The target is the ribosome-associated translation inhibitor RaiA, from the Bacteroidota/Chlorobiota group.

Target sequence: MDVHISTRKCRLTEEEHELFVKAAEQLTRFHDSIHRVDVVALEDAGVKWAEFAVRVQGHTVVAREHGPDHVKALNDAKEKVVRQLQKIKQKQQAGIQ

Starting minibinder sequence: NLNFYYAYNYKAILERIGPRGYVSLLQDAVNEFDDEGLITDELYDEFMDALDSFMDAVQNGEDTDEPMKKVLEAAEKLKEALAQ

Folding the sequences together gives this model.
Amino acid sequence: MDVHISTRKCRLTEEEHELFVKAAEQLTRFHDSIHRVDVVALEDAGVKWAEFAVRVQGHTVVAREHGPDHVKALNDAKEKVVRQLQKIKQKQQAGIQ
Amino acid sequence: NLNFYYAYNYKAILERIGPRGYVSLLQDAVNEFDDEGLITDELYDEFMDALDSFMDAVQNGEDTDEPMKKVLEAAEKLKEALAQ
Repeated sequence: MDVHISTRKCRLTEEEHELFVKAAEQLTRFHDSIHRVDVVALEDAGVKWAEFAVRVQGHTVVAREHGPDHVKALNDAKEKVVRQLQKIKQKQQAGIQ
Repeated sequence: NLNFYYAYNYKAILERIGPRGYVSLLQDAVNEFDDEGLITDELYDEFMDALDSFMDAVQNGEDTDEPMKKVLEAAEKLKEALAQ
């Protein structure tokens, strides 16, 4: 699984960067076939965002959230990703059955 | 319904928030409809497959006209299903 963290018009502290990496790596708890996770920290007009783009079995899951800081935005966006990964897994199991 | 507005106004939305932003808005909407039991698995899969093809084309630097046509076709079917 390839993990890529980037920033757009903002900077992450070393601690924040480590939390972004950890969040991306933890996604394997929810799906076995994740190939790549891109996580972007953004700032636009003073609003902080986190965006996941997750490549899983030919699917691309994209989730974005904003917050008062990048860590809150990251955690909220991760929650969306997790819900979508779980749904993908459930529908794949139903399709096999 | 603002979610269908995003699909039909895709050029403006893509310019403002980019392809990842666009896809995230549509995925959010379709997943919400699915969570509420408002659409079939077939419609869900068709829409998500169209979005996957769109993202593949963007990532590979390929033309997005055909994938976008599929997204709009899926949106039309979904709109019809929700009107019942």

Every structure and outcome here is a computer model's prediction about the interface, and none is a laboratory measurement.

## Amides for acids

What happens when D28Q and D34N remove negative charge from the binder's second helix? The step is predicted to be damaging. D28 forms a salt bridge with the target's K80, and D34 with its K87 and K91. The amides keep hydrogen bonds to K80 and K87 but cannot pair charges, which this lysine-rich helix probably prefers. The starting design remains the template, the best design so far.

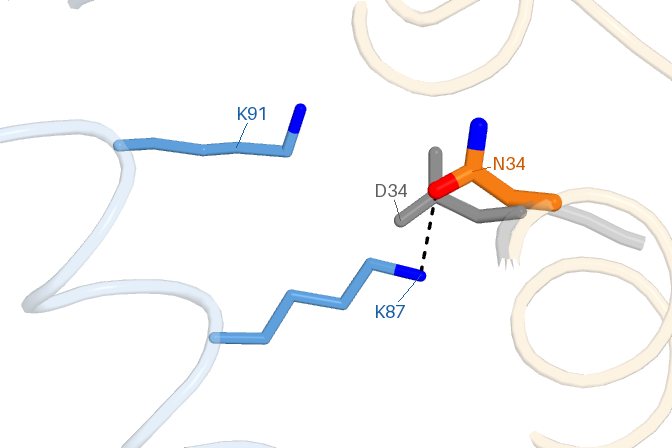
D34N beside the target's K87 and K91, with the old side chain gray, the new one orange and target residues blue. Each close-up shows one of several predicted models, with close polar atoms joined by dashes; the text follows the consensus of the predictions, so the two can differ.

## Positions 35 and 44

Can the binder trade an acid and an aromatic with D35W and Y44E? This is predicted to be severely damaging. In the template, D35 pairs with the target's R83 and K87, while Y44 on the third helix lies against K87 and K91. The variant cannot be placed reliably, so it is unclear whether the lost charge or the lost ring matters more.

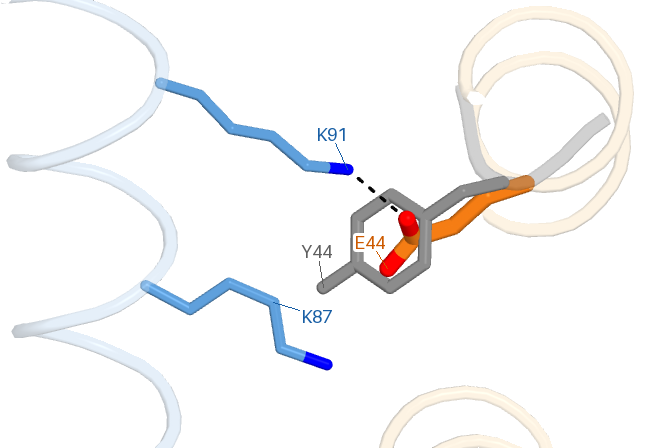
Y44E with the target's K87 and K91.

## Small hydroxyls

How do S24T and D52S fare? Heavy damage is predicted, with no dependable binding arrangement. The binder's S24 sits against the target's V62 and R64, and D52 hydrogen-bonds to its H59 and the backbone of T60. Serine may be too short to replace D52, and threonine's extra methyl may crowd position 24.

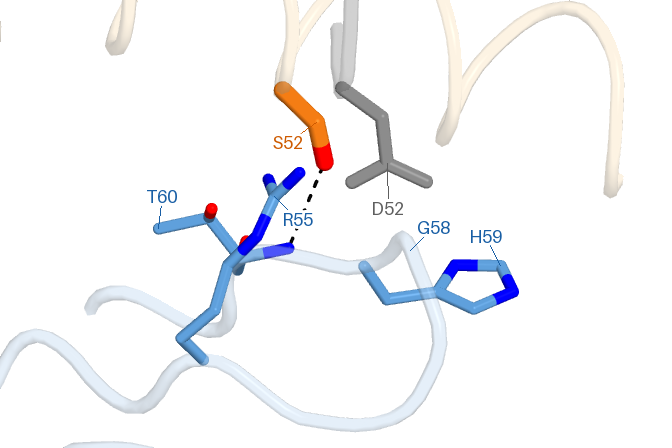
D52S near the target's R55, G58, H59 and T60.

## Lysine and tryptophan

What about R20K with Q27W? The pair is predicted to be very damaging, and the model cannot settle on a complex. The binder's R20 normally forms salt bridges with the target's D38 and E51, while Q27 hydrogen-bonds to the backbone of T60 and V62. Lysine keeps the charge, so the likelier culprit is tryptophan, which is bulky and cannot reproduce an amide's bonding.

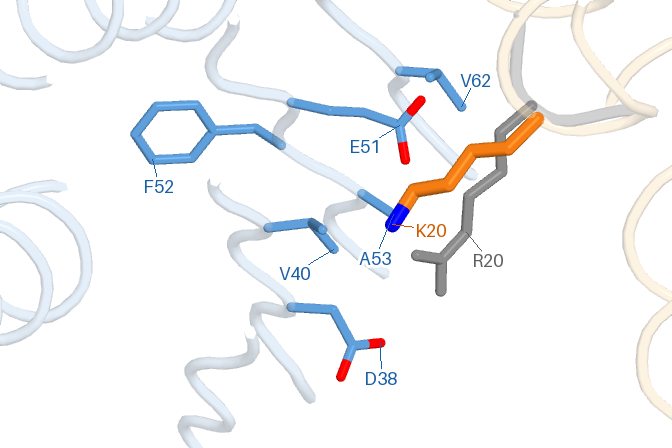
R20K, with the variant laid onto the earlier design's pose, near the target's D38, E51, A53 and V62.

## Along the third helix

Does the binder accept D52M and Q59S? The prediction is strongly damaging, leaving its placement uncertain. Its Q59 only grazes the target's R55, so seems to have little to lose. Methionine, however, cannot make D52's hydrogen bonds to the target's H59 and T60, which may explain the result.

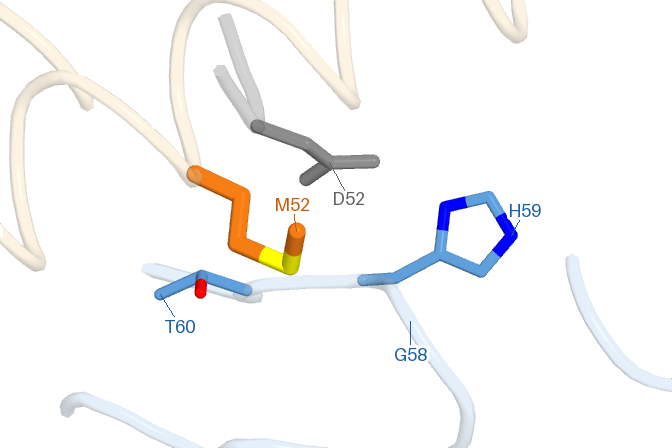
D52M beside the target's G58, H59 and T60.

## A ring and a charge

What do G21F and Q59E bring? Together they are predicted to be advantageous. The binder's G21 hardly reaches the target, whereas F21 rests against its W49 and R64, although S24 loses contact with R64. E59, like the glutamine before it, only brushes the target's R55. The ring meeting an indole and an arginine's flat face is the more visible explanation, but neither swap is tested alone. Both enter the template.

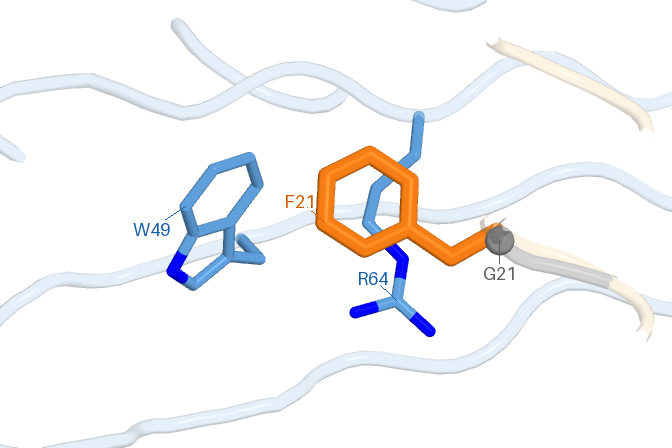
G21F with the target's W49 and R64.

## The middle of the second helix

Can Q27R and N31A stand in for the binder's amides? They are predicted to be highly damaging, and no trustworthy complex emerges. Q27 bonds to the target's strand backbone, and N31 to Q84 on its helix. Alanine has no side-chain bond to offer, and arginine lacks the acceptor oxygen that lets glutamine both give and take hydrogen bonds.

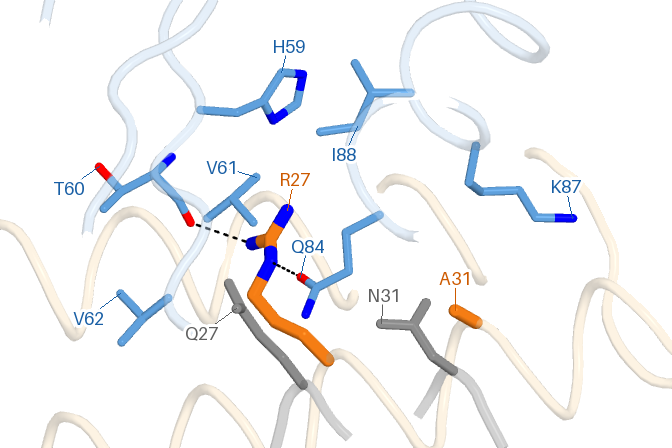
Q27R and N31A among the target's T60, V62, Q84 and K87.

## A pair of tryptophans

Is there room for F21W and D45W? This step is predicted to be advantageous. W21 keeps the same target partners, W49 and R64. The binder's D45 scarcely meets K91, but W45 spreads across the target's H59, K87, I88 and K91, plausibly covering nonpolar surface that includes the lysine stems.

Nearby, the binder's N31 and D34 pick up the target's R83, while the D35–K87 and D41–K91 salt bridges and N31's backbone bond to K87 disappear. The gain belongs to the pair, and both swaps are carried forward.

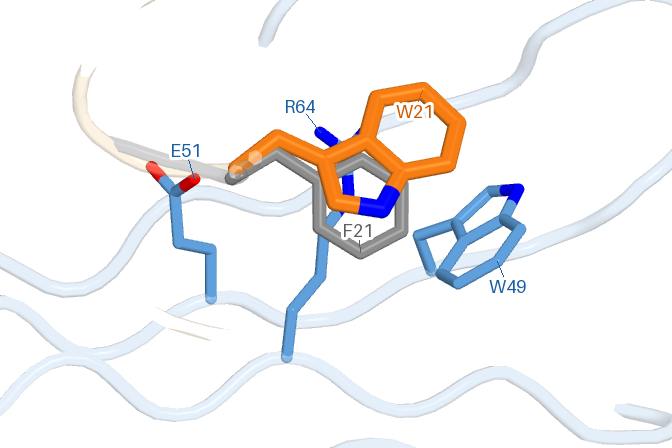
F21W next to the target's W49, E51 and R64.

## Shorter polar side chains

What if Q27N and D34S shorten the binder's reach? A large, damaging effect is predicted. N27 still bonds to the backbone of the target's V62 but no longer to T60. S34 gives up the salt bridges to R83 and K87, and N31 also loses R83. D35 regains K87, evidently without making up the difference. Both length and charge may matter here.

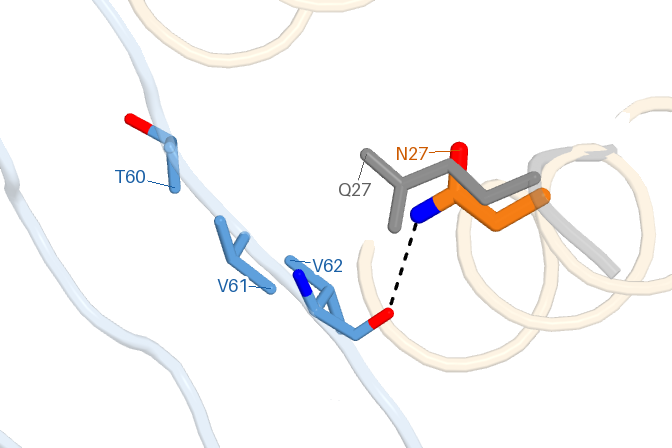
Q27N alongside the target's T60, V61 and V62.

## Tyrosine and alanine

How does the template respond to R20Y and V30A? The combination is predicted to be advantageous. Tyrosine gives up arginine's salt bridges to the target's D38 and E51 and lies over A53 and V62, a nonpolar patch that could suit a ring. Position 30 makes no lasting target contact either way, though an indirect effect is possible. The binder's D35 regains K87, while N31 and D34 let go of R83. Both swaps join the template.

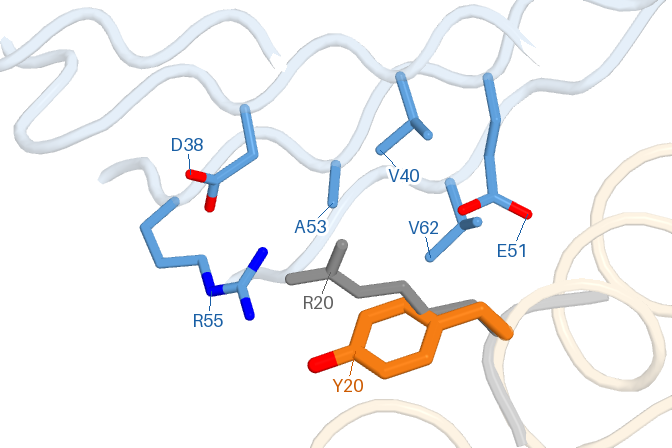
R20Y near the target's D38, E51, A53 and V62.

## Neighboring aspartates

Can D34M and D35E lengthen these binder side chains? The result is predicted to be badly damaging, with no reliable placement. Methionine removes D34's charge pairing with the target's K87. Glutamate keeps the charge that D35 offers R83 and K87 but moves it outward, so geometry could also contribute.

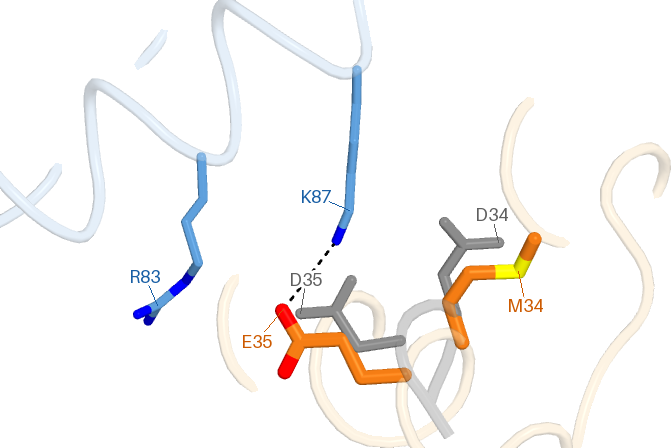
D34M and D35E with the target's R83 and K87.

## Glutamate and leucine

What follows from Y20E and M48L? They are predicted to be damaging. E20 loses tyrosine's fit against the target's A53 and only skims E51 and V62. An acid near E51 may well be repelled. Binder position 48 has only a faint contact with the target's Q84 before and after, so offers no evident explanation.

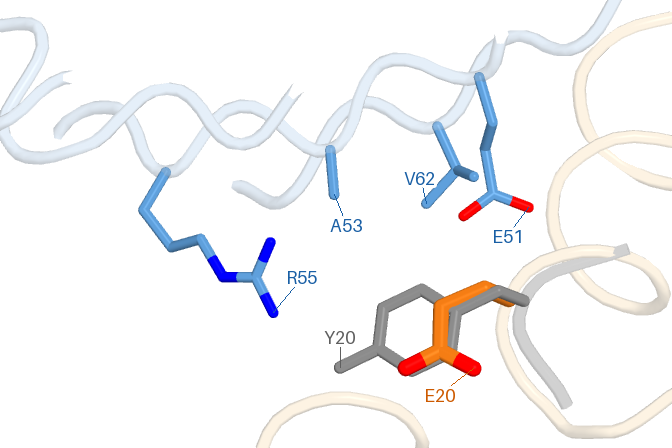
Y20E near the target's E51, A53, R55 and V62.

## Dropping a hydroxyl and a charge

Do S24A and E59Q make a difference? They are predicted to be tolerated, with essentially no change. A24 touches the target's V62 just as serine does, suggesting the hydroxyl is dispensable. The binder's E59, which in this template forms a salt bridge with the target's R55, becomes a glutamine that hydrogen-bonds to it and lies against it. With no gain, the template stays as it is.

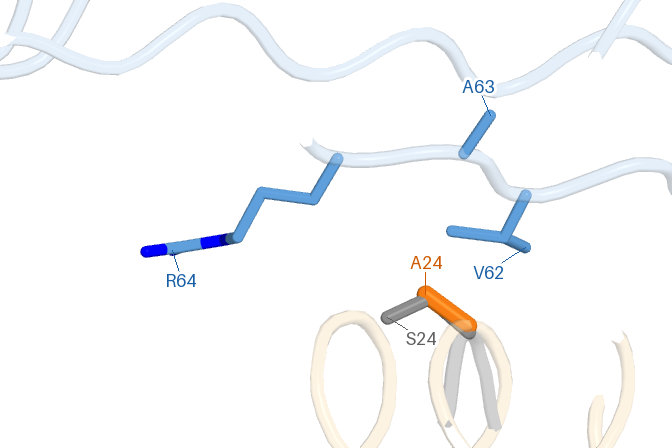
S24A beside the target's V62, A63 and R64.

## Positions 27 and 28

Where do Q27M and D28T lead? The prediction is severely damaging, and the binder finds no convincing position. Methionine is roughly glutamine's size but cannot replace its bonds to the target's T60 and V62 backbone. Threonine meanwhile removes the charge facing K80. Either loss could be responsible.

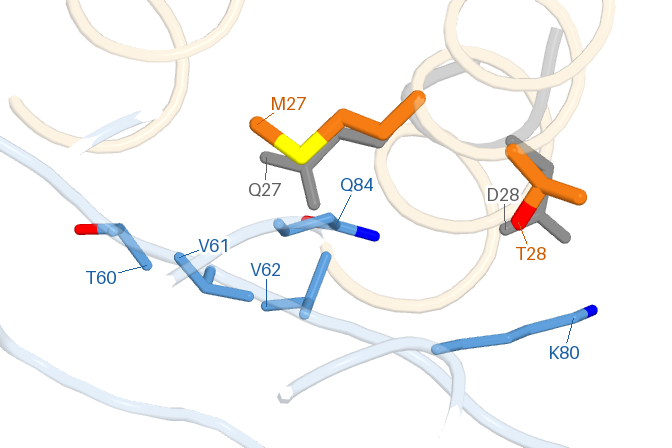
Q27M and D28T with the target's T60, V62, K80 and Q84.

## Asparagine and histidine

What happens when Y20N and W45H shrink the binder's aromatics? The pair is predicted to be tolerated, about level with the template. N20 hydrogen-bonds to the target's E51 and still touches V62. H45 keeps only K91, but the binder's D34 and D41 now form salt bridges with that lysine and Y44 leans on it, while the binder's D49 loses its bridge there. New polar contacts may offset the lost surface. Neither swap is kept.

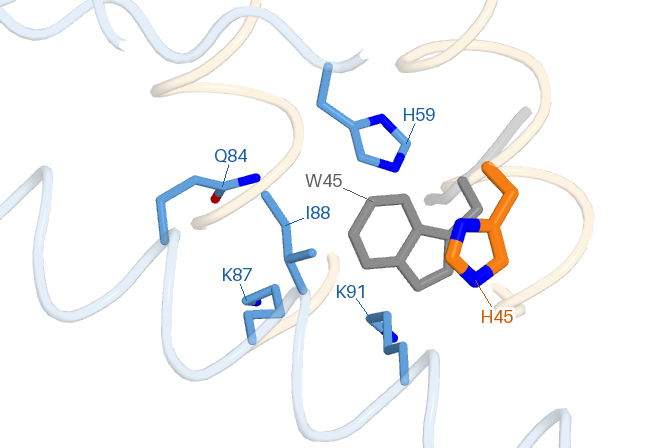
W45H with the target's H59, K87, I88 and K91.

## Positions 34 and 52

How well do D34A and D52N sit? They are predicted to be very damaging. A34 loses the salt bridge to the target's K87. N52 bonds to the backbone of G58 and T60 and stays against H59, but no longer hydrogen-bonds to that histidine. Both swaps remove negative charge opposite a basic surface, a plausible shared cause.

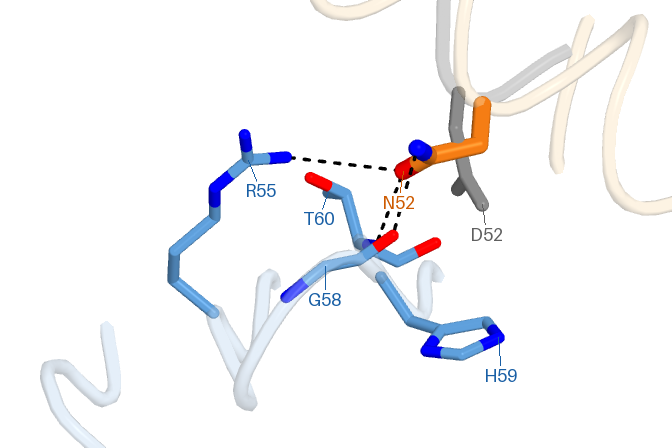
D52N near the target's R55, G58, H59 and T60.

## Moving a tyrosine

Can Y44T and E59Y relocate a ring along the binder's third helix? This is predicted to be heavily damaging, and the complex becomes uncertain. In the template, Y44 hydrogen-bonds to the target's Q84 and rests on K87, a reach threonine probably lacks. E59Y removes the salt bridge to R55, but glutamine is tolerated there, so lost charge alone is an unlikely explanation.

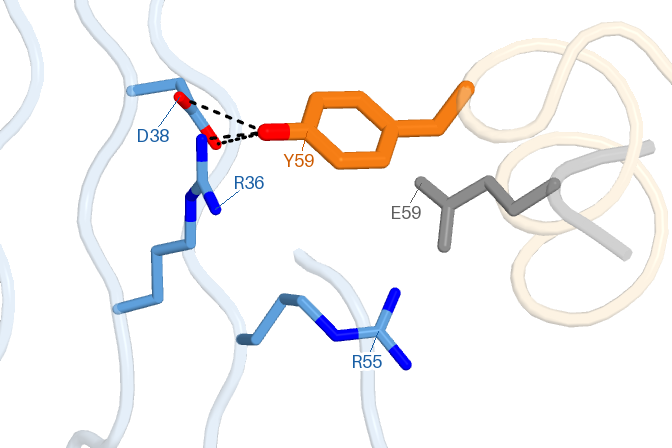
E59Y near the target's R36, D38 and R55.

## Exchanging amide and acid

What if N31D and D52N move a charge between the binder's helices? The exchange is predicted to be strongly damaging, and the binder shifts on the target. D31 pairs with the target's R83 in place of N31's bond to Q84, and N52 leaves H59 and T60 for V62. Y20 slides to the target's L42 and W49, and W21 moves from R64 to H66. The original polar contacts seem to help hold the helices in register.

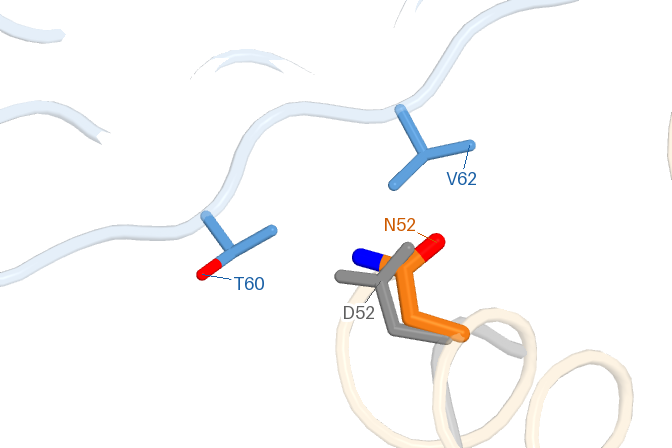
D52N, with the old binder laid onto the new pose, near the target's T60 and V62.

## Acids of the third helix

Can the binder do without these charges, through D52N and E59A? Severe damage is predicted, with no credible placement. The swaps remove the carboxylates facing the target's H59, T60 and R55. Every variant that replaces D52 fares badly, which suggests that aspartate matters, although it is never changed alone.

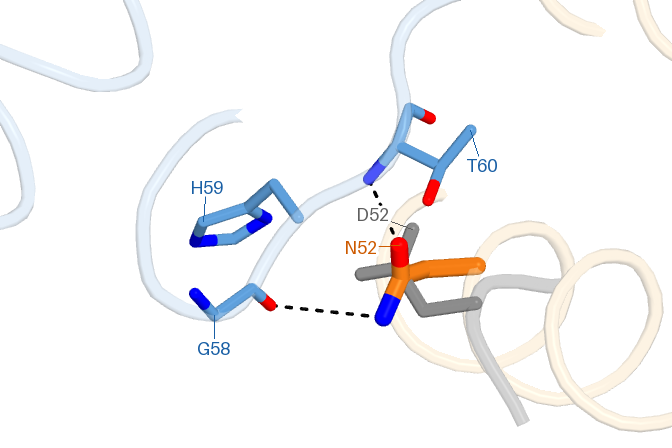
D52N beside the target's G58, H59 and T60.

## What the target wants

The best design carries R20Y, G21W, V30A, D45W and Q59E. It is predicted to be far better than the start, with a confidently modelled interface.

Final sequence: NLNFYYAYNYKAILERIGPYWYVSLLQDAANEFDDEGLITDELYWEFMDALDSFMDAVENGEDTDEPMKKVLEAAEKLKEALAQ

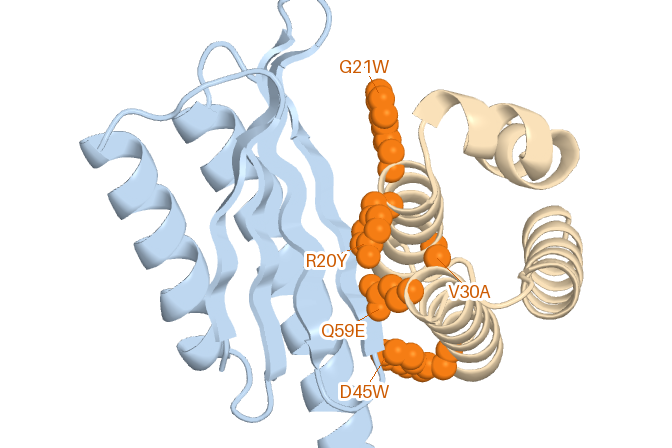
The final complex, with the target pale blue, the binder pale orange and side chains that differ from the start as orange spheres.

Since every step pairs swaps, preferences at single positions are inferences. Along the target's strands, the predictions favor precise hydrogen bonding: binder Q27 to the backbone of T60 and V62, and D52 to H59 and T60. Along its basic helix, they favor acids at binder positions 28, 34 and 35, facing K80, R83 and K87, with N31 and Y44 bonding to Q84.

Around that polar core, they favor aromatics: binder W21 against the target's W49 and R64, Y20 over A53 and V62, and W45 across H59, K87, I88 and K91. The last two can give way together to asparagine and histidine. Position 24 suits a small side chain, and position 59 takes glutamate or glutamine opposite the target's R55.

The predictions argue against neutralizing the acids at 28, 34, 35 and 52, replacing Q27, N31 or Y44, and putting an acid at position 20 near the target's E51.